User: A lone tryptophan sits on a strand of my target, a Cupin 2 conserved barrel domain-containing protein from the Parcubacteria group.

Target: MESKEQKIEELKQKGYDPVYVWDAEPNEEDPDHTHPFDTHLIILGGEIEIRMENKSIILQSGNVIDILREKVHYGKAGIQGCRYIVAEKH

Starting nanobody: QVQLQESGGGLVQAGGSLRLSCAASGTTSTFKRMGWYRQAPGKERELVAGISNSESTGYADSVKSRFTISRDNAKNTVYLQMNSLKPEDTAVYYCAAFEGTLGAMAYWGQGTQVTVSS

Backbone model:
Amino acid sequence: MESKEQKIEELKQKGYDPVYVWDAEPNEEDPDHTHPFDTHLIILGGEIEIRMENKSIILQSGNVIDILREKVHYGKAGIQGCRYIVAEKH
Amino acid sequence: QVQLQESGGGLVQAGGSLRLSCAASGTTSTFKRMGWYRQAPGKERELVAGISNSESTGYADSVKSRFTISRDNAKNTVYLQMNSLKPEDTAVYYCAAFEGTLGAMAYWGQGTQVTVSS
């Protein structure tokens, strides 16, 4: 299993900067929004719902998702919160 | 346009103290979370301390009891009091501010260098 440090280094080599870990509190929710950069998430623990284009997906440990710039999306952390790597490509 | 400006970095001997400040401009809104991250050359940017708009705080294990984060919501400013500094605290310190609660949509400052000599 690739370590967190290895995953972060690979992301930096692919042009992501910054790369950091986020801890979302239980049930924290962000309404539909966009970013002016690409975002790559790697779930480390807990779960998070991401909804895009009327499709929802629940992501858990080991799952990854790419959210391309200007893509409208919604997010909600699960009842135990969620810990994930956030990588931004500007 | 939101801009974050860090200040207070510099060179200090081990055991010393520094106080970092970060002021946000270009918005009248209070950020839901603000925090300090640091990055040494060749390493990942890591969380040092975070604070919510209700002043709930969290710290990296490596800085607990030595660093204190605080904020002044009226000024959109966050502070980091760093005591008992060690050479391993040497890094560029970045202020970050978040409009959401799930990360991403972060605003980052330019960074301020902290160098702790032995």

How are substitutions judged?

Reply: Structures and outcomes alike are computed, from predictions of the interface rather than measurements. Each trial is compared with the parent, the best design so far. Numbering is sequential along each chain, not by antibody convention.

User: The starting nanobody has no reliable pose, so its contacts are unknown. Does L102I, in CDR3, weaken binding?

Reply: Yes, it is predicted to. The pose stays uncertain, leaving no contacts to explain why.

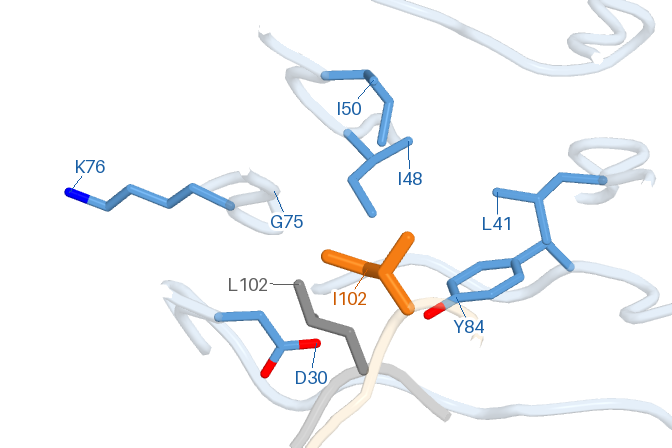
L102I, with the old side chain gray, the new one orange, and target residues including I48 and Y84 blue. Here and below, any dashes link polar atoms that lie close in one sampled model; the description keeps to bonds found in a majority of the models.

User: Which better describes L102P/A104Y, both in CDR3: a stronger binder than the parent, or a weaker one?

Reply: A weaker one, as modelled, again without a dependable placement.

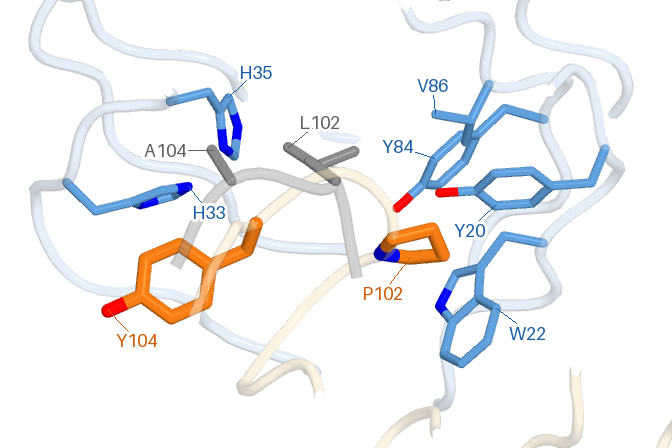
L102P/A104Y near target Y20, W22 and H35, with the old binder overlaid on the new pose.

User: Is L102P alone a weaker or stronger partner for the target?

Reply: Weaker, the prediction suggests. Proline restricts the backbone, but the unresolved pose cannot show whether that matters.

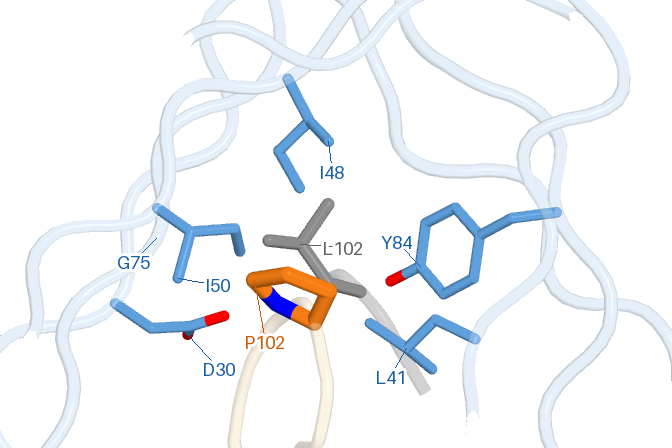
L102P near target D30, I48 and Y84, with the old binder overlaid on the new pose.

User: Does the aromatic substitution L102F weaken binding?

Reply: Yes, predicted binding falls, and the nanobody's position remains unclear.

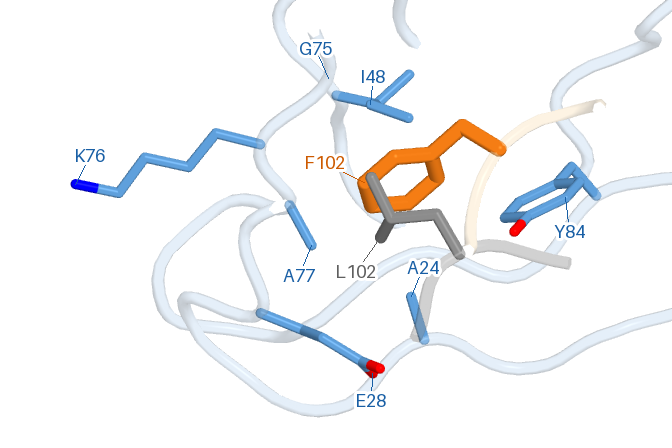
L102F near target E28, I48 and Y84.

User: Which describes the acidic L102E variant: stronger than the parent, or weaker?

Reply: Weaker, by prediction, with no trustworthy contacts to interpret.

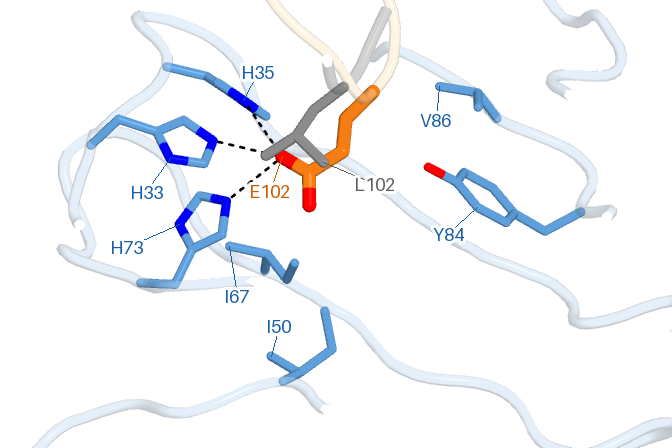
L102E near target H33, H35 and H73, with the old binder overlaid on the new pose.

User: Is F98L/G103S, also in CDR3, a weaker or stronger partner?

Reply: Weaker, it appears from the model. Placement is still doubtful, and neither substitution can be blamed individually.

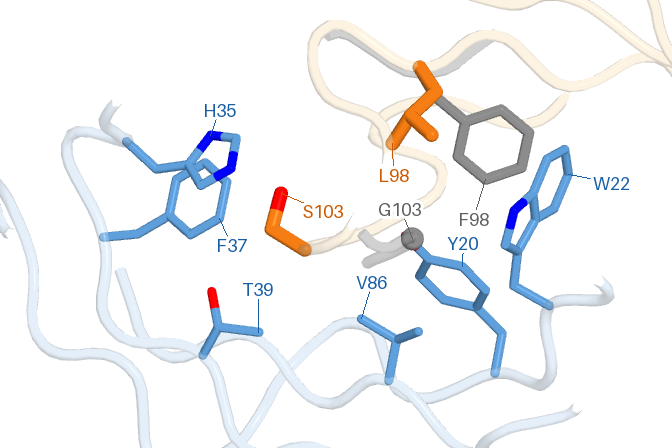
F98L/G103S near target Y20, W22 and H35, with the old binder overlaid on the new pose.

User: Does R33I/F98L, which also changes CDR1, weaken binding?

Reply: Yes, it is expected to, though no settled pose offers a reason.

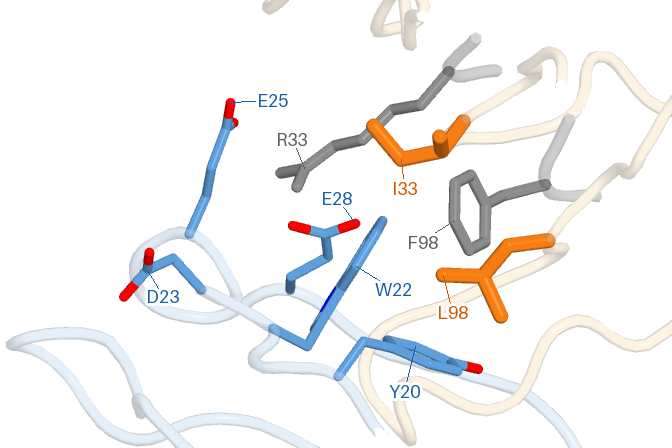
R33I/F98L near target Y20, W22 and E28.

User: With its shorter side chain, is L102A a stronger binder than the parent, or a weaker one?

Reply: A weaker one in the prediction, and still not reliably placed. The starting design remains the parent.

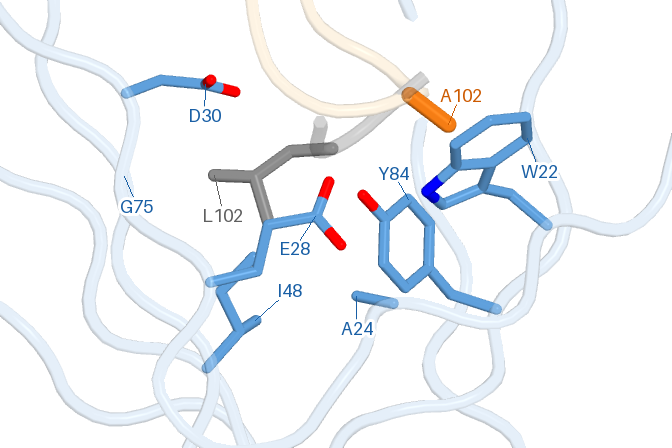
L102A near target D30, I48 and Y84.

User: The contacts of binder R33 are likewise unknown. Is R33Y a weaker or stronger partner?

Reply: Stronger, the prediction suggests, and it becomes the parent. A credible pose emerges, although Y33 only grazes target E28, too little to explain the gain.

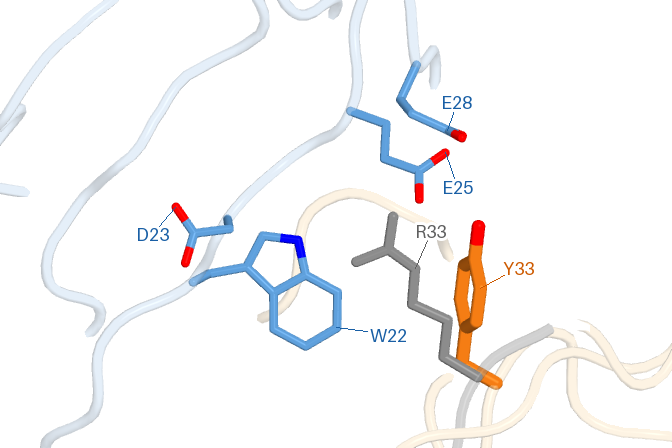
R33Y near target W22, E25 and E28.

User: Y33K/G58K replaces that tyrosine and a CDR2 glycine with no lasting target contact. Does it weaken binding?

Reply: No, it strengthens predicted binding, and both substitutions carry forward. Binder K33 rests against target W22 and forms a salt bridge with E28. Binder K58 pairs with target E25 and hydrogen-bonds to the backbone of D23. Positive charges probably suit this acidic stretch, though the two effects cannot be separated. The original arginine at 33 was positive too, so charge alone seems insufficient there.

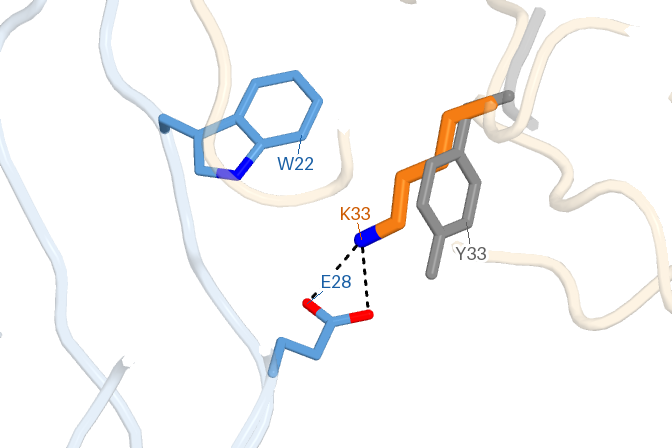
Y33K beside target W22 and E28.

User: Consider L102D/A106P. Binder L102 now nestles against target E28, D30, I48 and G75, with backbone hydrogen bonds to D30 and Y84. CDR3's A106 brushes target Y20, F37 and E88. Is the variant stronger than the parent, or weaker?

Reply: Far weaker, as computed, and the pose becomes unreliable. Aspartate may be repelled by the acidic neighbours, or proline may distort the loop.

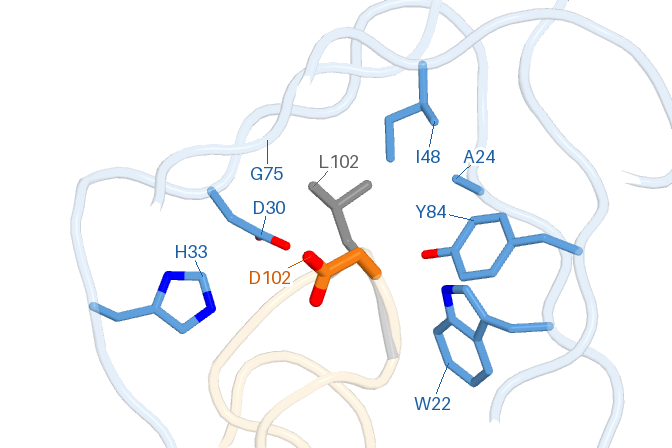
L102D near target D30, I48 and Y84.

User: In CDR3, G100L/M105G replaces a glycine that skims target D30 and a methionine lying against target H35. Is this a weaker or stronger partner?

Reply: Stronger, by prediction, making it the parent. Binder L100 packs against target D30 and H33, while the G105 backbone hydrogen-bonds to target E88. Leucine plausibly adds buried surface and glycine may let the loop settle closer, but neither is tested alone.

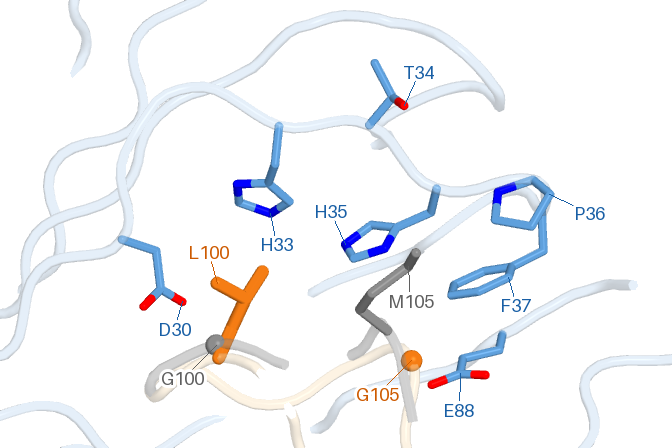
G100L/M105G near target D30, H33, H35 and E88.

User: A104F/G105F changes that glycine and its neighbour, which touches target H35 and makes a backbone hydrogen bond to target Y20. Does it weaken binding?

Reply: Yes, in the model, so the parent stays. Binder F104 reaches target L41, I50, H73 and Y84, and F105 meets target H35, P36 and F37. The Y20 bond passes to binder G103, and framework E44 loses its like-charge encounter with target E5. However, the E88 bond disappears. Accommodating two rings may cost more than their packing repays.

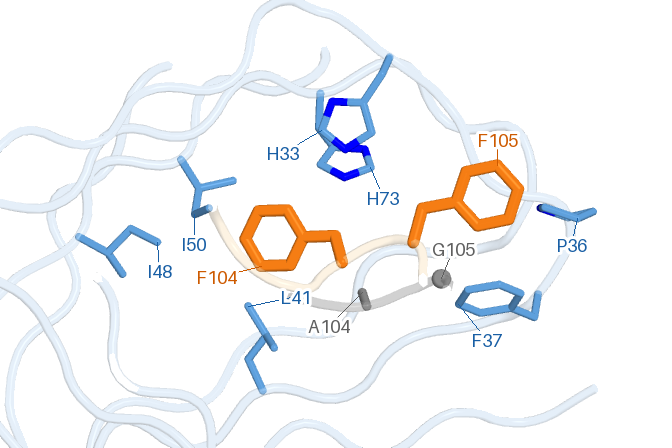
A104F/G105F near target F37, L41, I50 and H73.

User: A106G trims an alanine now in only faint contact with target E88. Which describes it: a stronger binder than the parent, or a weaker one?

Reply: A far stronger one, as predicted, and the new parent. G106 touches target E88 just as lightly, so contacts do not explain the gain. Perhaps glycine permits a less strained loop.

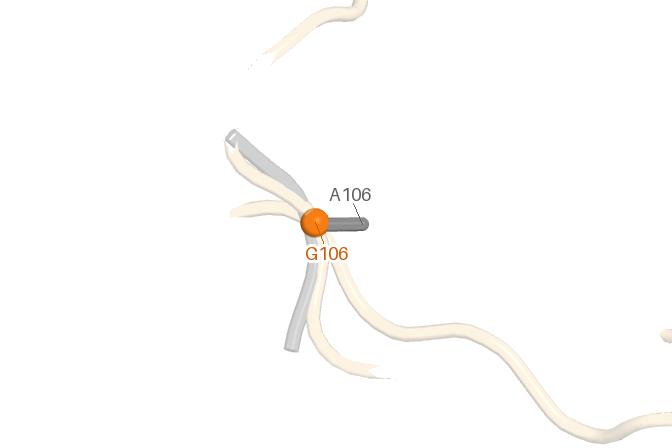
A106G, with no target residue close enough to draw.

User: L102M/G103M replaces the leucine, still seated against target E28, D30, I48 and G75, and a glycine grazing target Y20, W22 and Y84. Is this a weaker or stronger partner?

Reply: Much weaker, the model suggests, so it is dropped. Binder M102 keeps leucine's contacts and adds target E29, K76, A77 and a backbone bond to W22. Binder M103 lies against target D30 and H33, its backbone bonding to D30. Yet target Y20 loses both its packing with binder F98 and its bond to binder A104. The added bulk probably shifts the loop away from Y20.

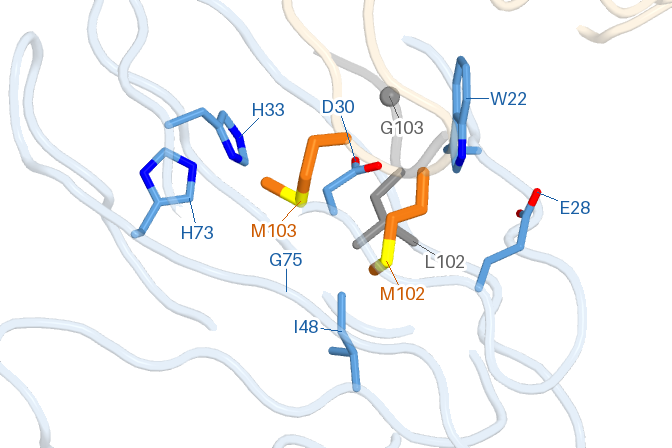
L102M/G103M near target W22, D30, H33 and I48.

User: G105E replaces the glycine whose backbone bonds to target E88. Does it weaken binding?

Reply: Yes, predicted binding drops sharply, and the parent stands. E105 keeps that bond, hydrogen-bonds to target H35 and leans on F37. Its charge may repel target E88. Designs with methionine or phenylalanine here also fare worse than their glycine counterparts, suggesting a need for room or flexibility, although those comparisons involve other substitutions.

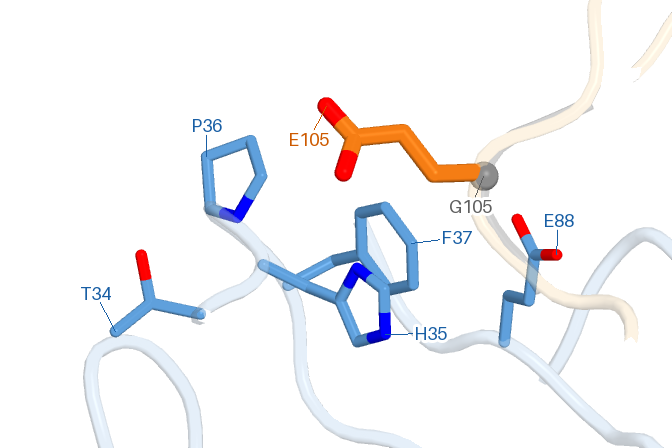
G105E near target H35, F37 and E88.

User: Which design is best overall?

Reply: The one carrying R33K/G58K/G100L/M105G/A106G, which has a confidently modelled interface and is predicted to bind far better than the start.

Its sequence: QVQLQESGGGLVQAGGSLRLSCAASGTTSTFKKMGWYRQAPGKERELVAGISNSESTKYADSVKSRFTISRDNAKNTVYLQMNSLKPEDTAVYYCAAFELTLGAGGYWGQGTQVTVSS

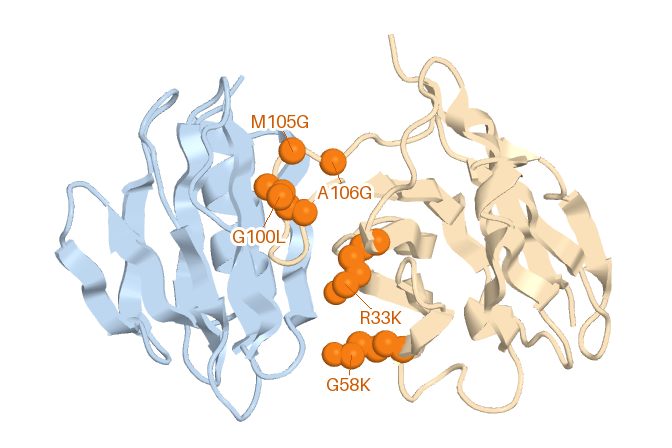
The final complex, with the target pale blue, the binder pale orange and side chains differing from the start as orange spheres.

User: What does this target want from a binder?

Reply: The predictions favor lysines at binder positions 33 and 58, facing target E28 and E25, with K33 also lying against target W22.

CDR3 carries most of the interface. Its aromatic F98 covers target Y20 and W22, L100 covers target D30 and H33, and polar T101 hydrogen-bonds to target D30. Leucine is favored at 102, beside target I48 and G75, although its single substitutions all come from a parent with an uncertain pose. Small residues follow: A104 and G105 offer backbone bonds to target Y20 and E88, and glycine is preferred at 106.

In the framework, W108 rests on target P18 and Y20, and E44 forms a salt bridge with target K4. Like T101, neither is tested by substitution.

The predictions argue against acidic side chains at binder positions 102 and 105, and against bulk from 103 to 105. Extra contacts appear to be a poor trade when they disturb the loop's hold on target Y20 or E88.